Designing a minibinder against a Vibrio Trp operon repressor homolog

This site on the Trp operon repressor homolog from Vibrio posed a problem of mixed chemistry. Its mostly helical surface combined long, positively charged side chains with neutral polar groups and a small hydrophobic patch, so a binder had to cover nonpolar atoms without leaving charges or hydrogen-bonding groups stranded. All the structures and binding outcomes described here came from computation, and none was measured.

Target sequence: MNPIDQEWQKLLVTIAKAAEQDEHQTLLSIMLTPDEKEALVTRAKILHKLLNESCSQRQISQDLGVGIATVTRGSNELKGRSEEEQQLVSRLLKPFIE

Starting binder, 88 residues: SPSPTTLRKLRRIARMVDAITDYLRRNADRFREPGVADLFLDLAAENIDQALNGEITADEVLDDLEDFLAQVDGFDLDVFRRFFRRYY

Predicted complex (target, then binder):
């Protein structure tokens, strides 16, 4: 595992511990710029539509008002993921959009 | 199923996609983003499949491909227009 992946795992643990104490809003609001926060929310919406709504990339771009390349980048992140990984993310993101 | 005219258009688009994908791979060092060729091909394959199913038109396939390439830093849209004229 390269050094950035190890630091990423440590950060995930930190976020999880913050969430246990209801402190994750403060933590993430400081860690992320407004643009980074928006990009993350947009990625979650794209993934939800790809996994749960059977939407084409074109339809997602139109529905969300984002460029087609942004949608394509999200779609590519699912490429090569296992069915188990996709089902996990699908379930986690359903409440996010509803 | 698509009309004979639509099938001819999609065959031309498929050949153009192959040529553009090859161009993107040969010129990968011009793009800040890695894997641009693979992203383009993934979008093109989905759009062509949708057009074969009658869900979108061949012109809409071309629009989406152009829009994708317009969002690639380092890609010159005049290159797309040259491929379009040659193959379509």
């Amino acid at each position: 595992m390269n050094p950035i992946d190890q630091e990423w795992q440590k950060l995930l643990v930190t976020i999880a511990k913050a969430a246990e104490q209801d402190e994750h809003q403060t933590l993430l609001s400081i860690m992320l710029t407004p643009d980074e926060k928006e990009a993350l929310v947009t990625r979650a919406k794209i993934l939800h539509k790809l996994l749960n709504e059977s939407c084409s990339q074109r339809q997602i771009s139109q529905d969300l008002g984002v460029g087609i390349a942004t949608v394509t980048r999200g779609s590519n992140e699912l490429k090569g993921r296992s069915e188990e990984e996709q089902q996990l993310v699908s379930r986690l993101l359903k409440p996010f959009i509803e | 199923s698509p009309s004979p005219t639509t099938l001819r258009k999609l065959r031309r688009i498929a050949r153009m996609v192959d040529a553009i994908t090859d161009y993107l791979r040969r010129n990968a060092d011009r793009f800040r983003e890695p894997g641009v060729a693979d992203l383009f091909l993934d979008l093109a394959a989905e759009n062509i499949d949708q057009a074969l199913n009658g869900e979108i038109t061949a012109d809409e396939v071309l629009d989406d491909l152009e829009d994708f390439l317009a969002q690639v830093d380092g890609f010159d849209l005049d290159v797309f227009r040259r491929f379009f004229r040659r193959y379509y």

In the starting model, the binder's second helix laid Leu39 against target Thr72, Arg73 and Asn76, and Leu43 against Gln57 and Ile68. Its Glu46 and Gln50 hydrogen-bonded to target Gln57 and Ser56, respectively. From the third helix, Glu60 and Asp64 formed salt bridges with target Arg58, Phe68 rested on Ala69 and Thr72, and Gln71 hydrogen-bonded to the backbone of Ile68 and Ala69. The binder's Glu33, in a loop, paired with target Arg73. Every mutation below is in the binder, and each trial was built on and compared with the best design so far.

1. D67Y came out far behind in the prediction. Binder Asp67, in the third helix, had only grazed target Ile68, and with tyrosine there the complex could not be modelled reliably. The ring may have been too large for the space, though so light an original contact explains little.

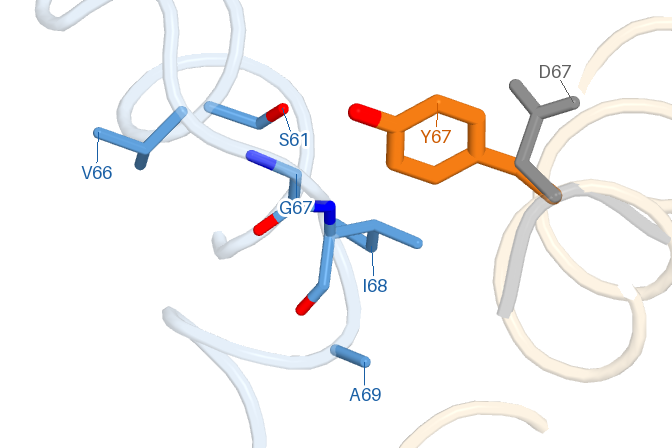
D67Y overlaid on the earlier pose near target Gly67, Ile68 and Ala69, with the old side chain in gray, the new one in orange and target residues in blue. In every panel, a dashed line is a polar contact in that particular model; the description keeps to bonds found in a majority of the models.

2. E46S with Q50T was predicted to improve binding and became the best design so far. The shorter side chains gave up their hydrogen bonds and only brushed target Gln57 and Ser56, while binder Asp42 gained a contact with target Lys79. The second helix may have settled differently, but the contacts did not clearly account for the gain.

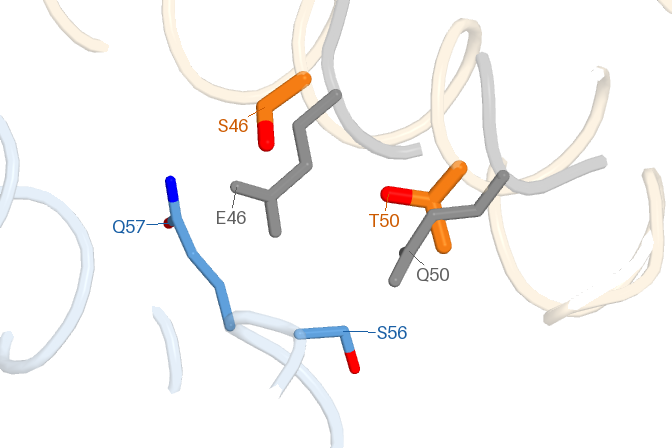
E46S and Q50T beside target Ser56 and Gln57.

3. For E33G with E60D, predicted affinity was much lower. The glutamates had formed salt bridges with target Arg73 and Arg58, respectively, and no dependable binding arrangement emerged without them. Glycine removed one charge outright, while aspartate kept the other on a shorter arm, so either could have been responsible.

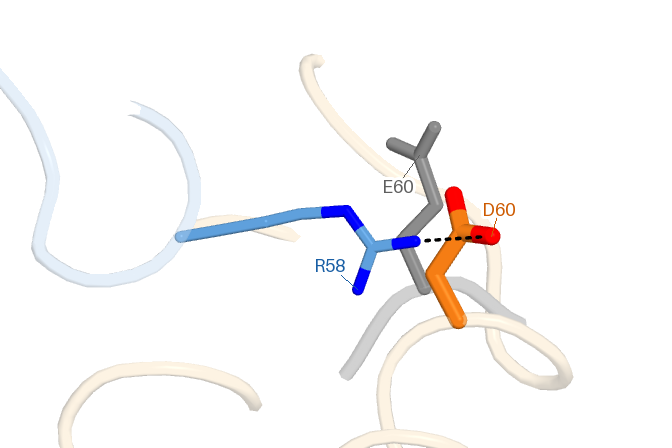
E60D beside target Arg58.

4. L39I, S46I, D63Q and D64N together were predicted to destabilize the complex severely, leaving its geometry uncertain. Binder Ser46 and Asp63 had been marginal contacts, but Leu39 had lain across target Thr72, Arg73 and Asn76, and Asp64 had paired with Arg58. Isoleucine's branch near the backbone may have fitted poorly at 39, and asparagine could not maintain a salt bridge.

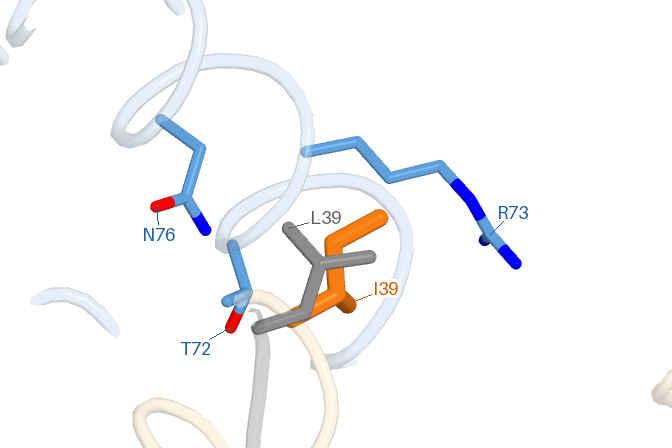
L39I with target Thr72, Arg73 and Asn76.

5. L43R plus E60D was predicted to be strongly deleterious, and the binder could not be placed with confidence. Its Leu43 had nestled against target Gln57 and Ile68. Arginine probably brought an unwelcome charge to that partly nonpolar spot, although the shortened acid facing Arg58 may also have contributed.

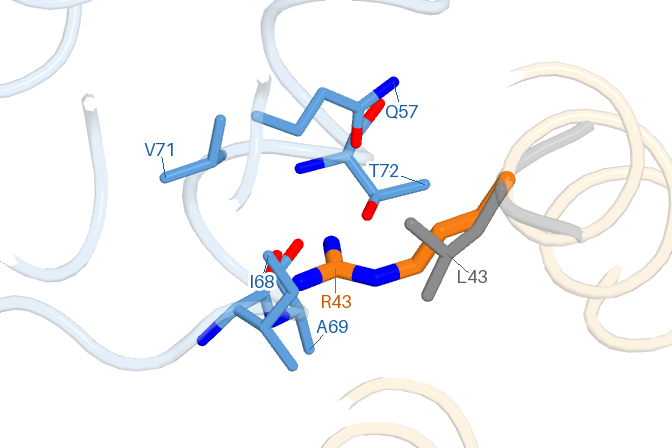
L43R overlaid on the earlier pose near target Gln57, Ile68 and Thr72.

6. The combination L7I, L39Q, Q71E and F84L fell far behind in the prediction, with no trustworthy model of the complex. Binder Leu7 and Phe84 had made no consistent target contact, so any effect there was probably through the fold. Glutamine made the Leu39 contact polar, and glutamate put a charge where Gln71 had met target Gly67 and Ala69. These effects could not be separated.

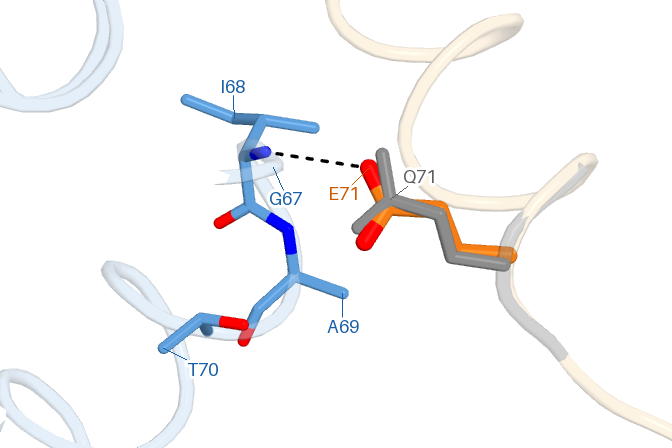
Q71E beside target Gly67, Ile68, Ala69 and Thr70.

7. E33Q, D42W, F68S and Q71L were predicted to impair binding greatly. The mutations removed the acids paired with target Arg73 and Lys79, the ring covering Ala69 and Thr72, and the amide bonded to the Ala69 backbone. With so much altered, the modelled interface became unreliable and no single cause stood out.

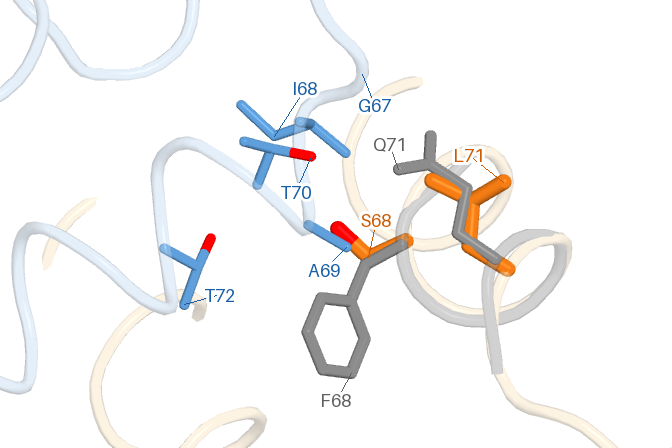
Q71L and F68S overlaid on the earlier pose near target Ile68, Ala69 and Thr72.

8. E60T alone gave a much lower predicted affinity. Binder Glu60 had leaned against target Arg58 and formed a salt bridge with it, whereas the threonine variant found no convincing placement. Threonine is short, neutral and less suited to a helix, suggesting that glutamate's reach, charge or helical preference mattered even with Asp64 still present.

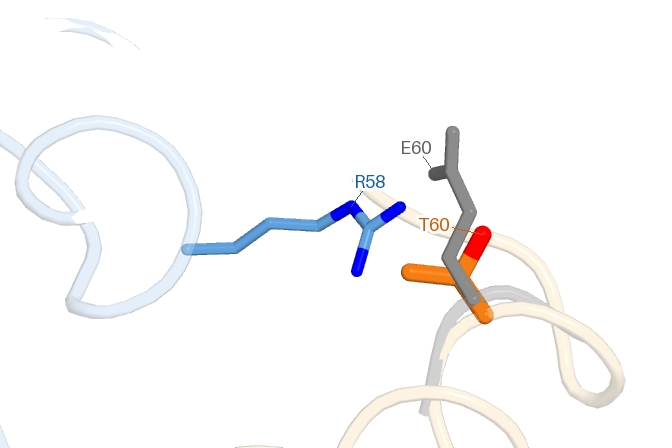
E60T next to target Arg58.

9. With E33Q, S46L, I56D and Q71I, the binder came out well behind in the prediction, by a large margin and without a reliable orientation. Its Ser46 and loop residue Ile56 had only skimmed target Gln57 and Arg58. The more obvious losses were the charge facing Arg73 and the hydrogen bond to the Ala69 backbone, which an isoleucine side chain cannot make.

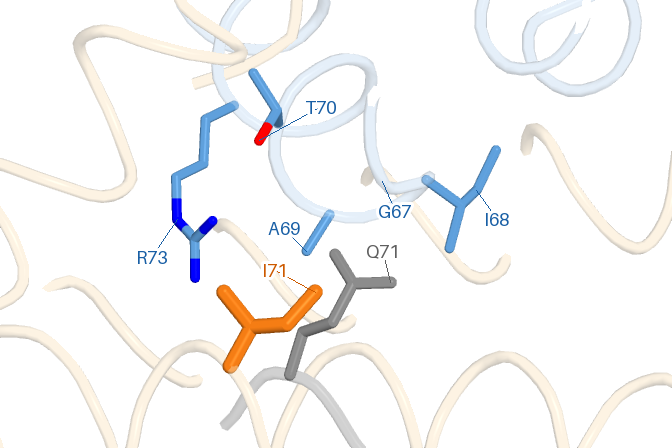
Q71I overlaid on the earlier pose near target Gly67, Ile68 and Ala69.

10. F68Y was predicted to destabilize the complex sharply. Binder Phe68 had sat against target Ala69 and Thr72, and adding just a hydroxyl left the binding mode unresolved. A plausible reading is that the ring's tip had neither room nor a hydrogen-bonding partner for that group.

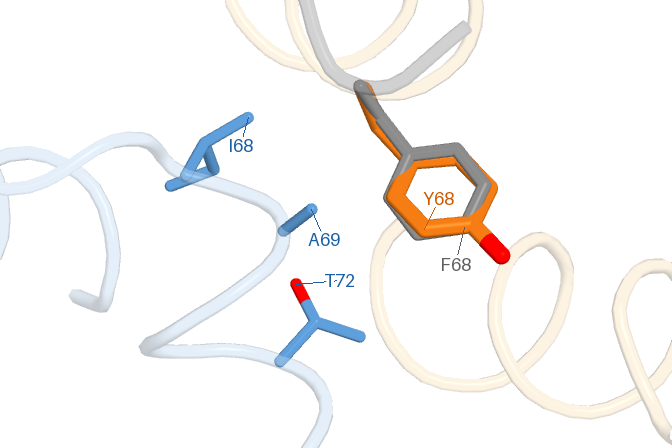
F68Y with target Ile68, Ala69 and Thr72.

11. E33F was predicted to be highly deleterious. The binder's loop glutamate had formed a salt bridge with target Arg73, and the phenylalanine variant yielded no credible complex. Aromatic rings can stack on arginine, but here that apparently did not replace the charge pair.

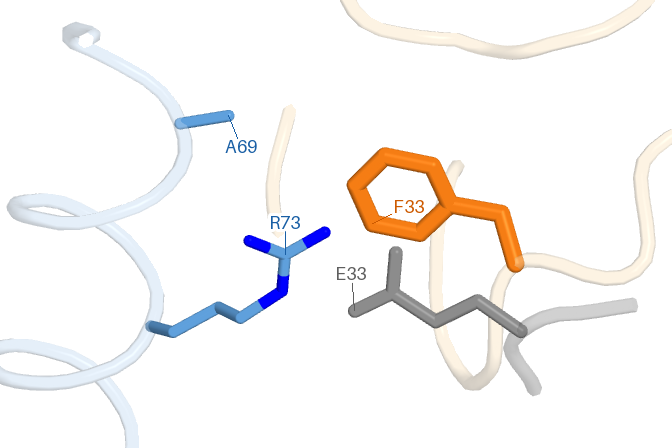
E33F near target Ala69 and Arg73.

12. Predicted affinity dropped steeply with E33D, E60Y, D64W and Q71V, and the binder's position became uncertain. Both acids serving target Arg58 gave way to bulky aromatics, the acid at Arg73 was shortened, and valine could not hydrogen-bond to the Ala69 backbone. Leaving Arg58 without its charge partners was one likely cause among several.

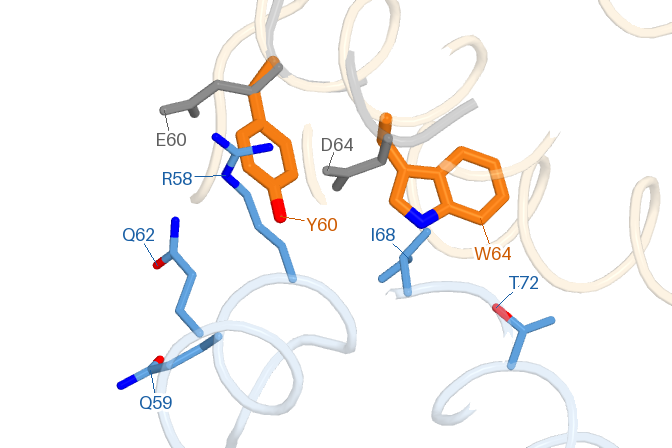
E60Y and D64W overlaid on the earlier pose near target Arg58 and Ile68.

13. S46E with F84R came out behind in the prediction. Where serine had scarcely reached target Gln57, glutamate lay against it and hydrogen-bonded to its side chain and backbone. Position 84, in the fourth helix, had no lasting target contact before or after. The contacts therefore did not explain the loss, though replacing phenylalanine with a charged residue may have disturbed the binder's fold.

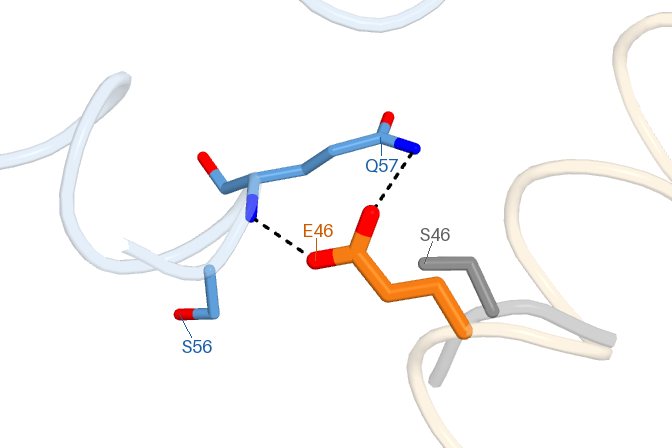
S46E beside target Ser56 and Gln57.

14. D42N was predicted to stabilize the complex and was carried forward as the best design so far. Binder Asp42, in the second helix, had formed a salt bridge with target Lys79. Asparagine instead hydrogen-bonded to Gln57, Ser75 and Asn76 and rested against Thr72. An amide can both donate and accept hydrogen bonds, which probably suited this neutral polar cluster better than a carboxylate did.

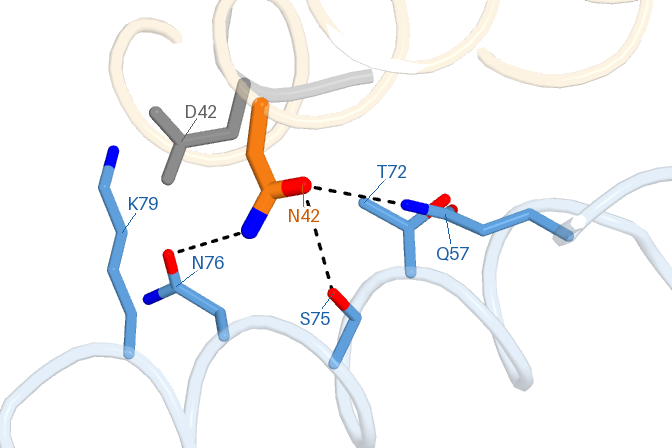
D42N among target Gln57, Thr72, Ser75, Asn76 and Lys79.

15. E33Q with D67S was predicted to impair binding severely, and no well-defined complex resulted. Glutamine kept the length of binder Glu33 but lacked the charge for its salt bridge with target Arg73. That fitted the phenylalanine result, although the loss of Asp67, lightly touching Ile68, could also have counted.

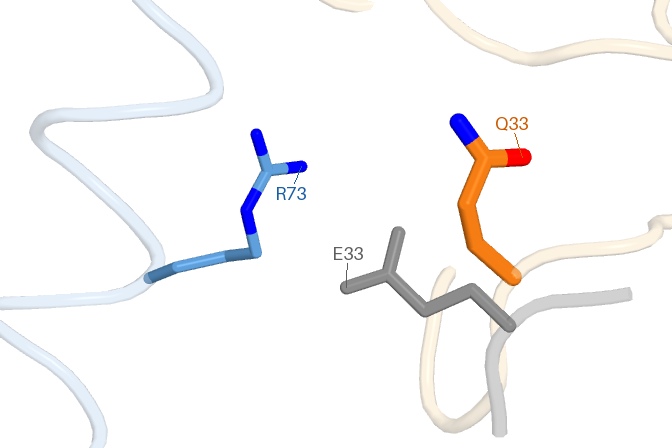
E33Q facing target Arg73.

16. L43F, S46V, E60K and D64N were predicted to be very deleterious as a set, leaving the interface in doubt. Target Arg58 lost both salt bridges and now faced a lysine that would be expected to repel it. Phenylalanine may also have crowded Gln57 and Ile68 where leucine had fitted, while valine replaced only a faint contact with Gln57.

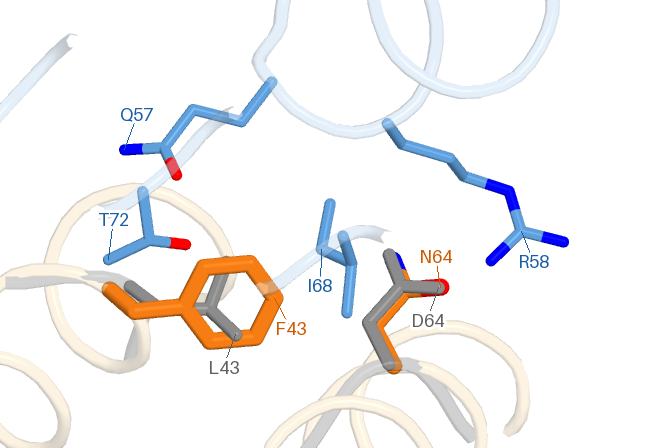
L43F and D64N overlaid on the earlier pose near target Gln57, Arg58 and Ile68.

17. For L39A and F68T, predicted affinity was far lower, with no secure placement of the binder. Its Leu39 and Phe68 had both touched target Thr72, and between them also covered Ala69, Arg73 and Asn76. Shrinking both probably removed much of the interface's nonpolar contact.

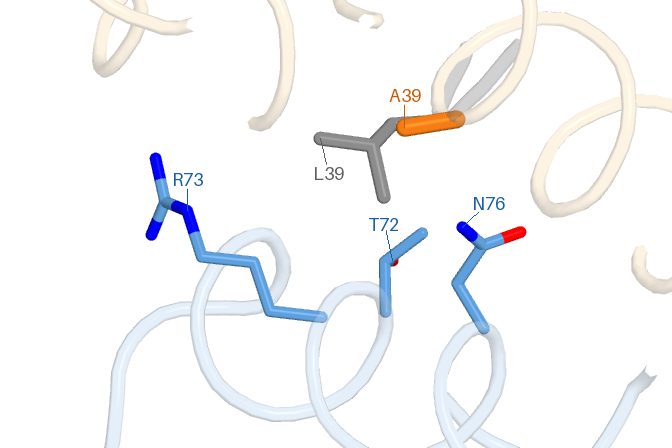
L39A with target Thr72, Arg73 and Asn76.

18. E33V, L43I, S46Y and T50L trailed far behind in the prediction and gave no dependable structure of the complex. Valine removed the charge at target Arg73, isoleucine reshaped the contact with Gln57 and Ile68, and larger, more hydrophobic side chains replaced serine and threonine beside Gln57 and Ser56. Any of these could have contributed.

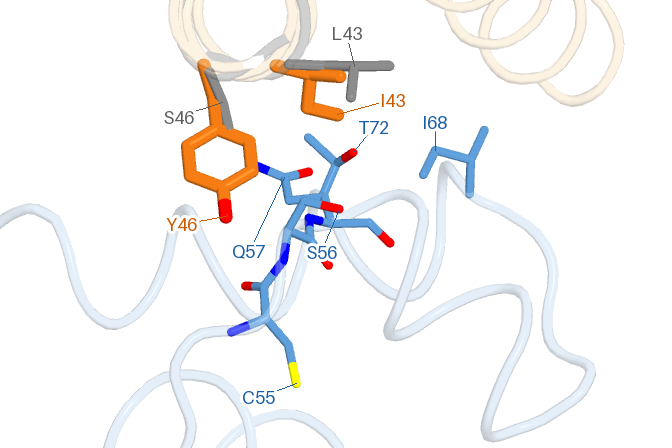
S46Y and L43I overlaid on the earlier pose near target Ser56, Gln57 and Ile68.

19. S46E, N47E, T50N and Q71E were predicted to be beneficial together and were kept. Binder Glu46 regained its hydrogen bonds to target Gln57. Glu47 came into light contact with Arg58, and Asn50 touched Ser56 less than threonine had. Glu71 stayed against Gly67 and Ala69, kept the bond to the Ala69 backbone, and added one to the Ile68 backbone and a backbone hydrogen bond to Arg73. Exposed backbone NH groups are good partners for a carboxylate, which may have helped. No mutation could take sole credit, and S46E and Q71E had each appeared in a losing combination, so context evidently mattered.

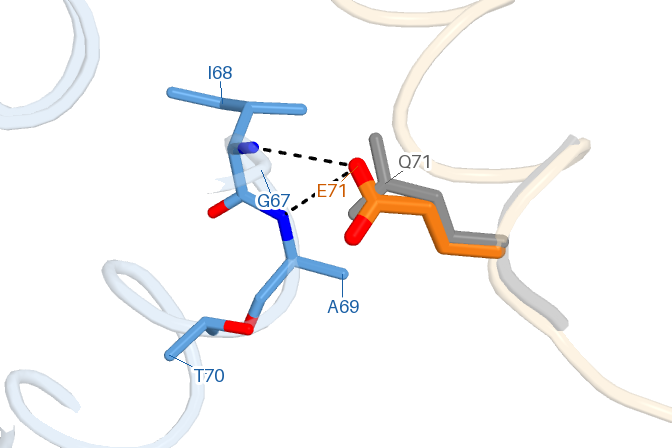
Q71E with target Gly67, Ile68, Ala69 and Thr70.

The design from trial 19 was the best overall, coming out far ahead of the start in the prediction, with a confidently modelled interface. It differed from the start by D42N, N47E, Q50N and Q71E, position 46 having returned to glutamate.

Final binder: SPSPTTLRKLRRIARMVDAITDYLRRNADRFREPGVADLFLNLAAEEIDNALNGEITADEVLDDLEDFLAEVDGFDLDVFRRFFRRYY

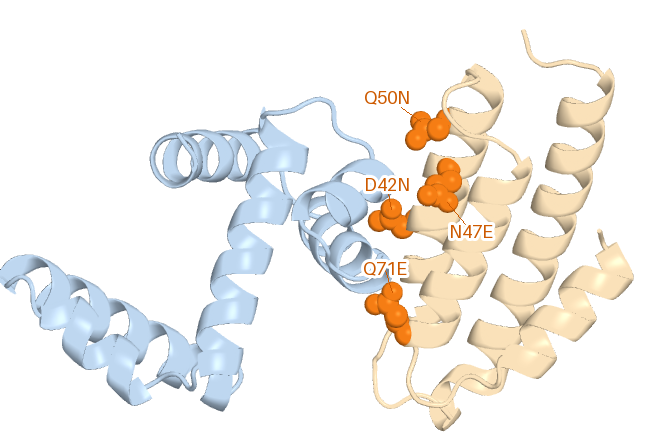
The whole final complex, with the target in pale blue, the binder in pale orange and the side chains that differ from the start as orange spheres.

The predictions favored a binder with acids facing the target's arginines: Glu33 at Arg73, and Glu60 and Asp64 at Arg58. Between them, they favored closely fitted nonpolar side chains, with Leu39 on target Thr72, Arg73 and Asn76, Leu43 on Gln57 and Ile68, and Phe68 on Ala69 and Thr72. Single mutations supported Glu33, Glu60 and Phe68, while the case for Leu39, Leu43 and Asp64 rested on contacts and combined changes.

At binder position 42, the predictions preferred an amide to an acid, and in the final model Asn42 hydrogen-bonded to target Gln57 and Ser75 while touching Thr72 and Lys79. Position 71 appeared to suit glutamine or glutamate, able to bond to the target backbone around Ala69. Positions 46 and 50 accepted several polar residues, depending on their company. The predictions argued against removing the arginine-facing charges, placing tyrosine at 67 or 68, and, less certainly, shrinking, reshaping or adding polarity to the leucine contacts.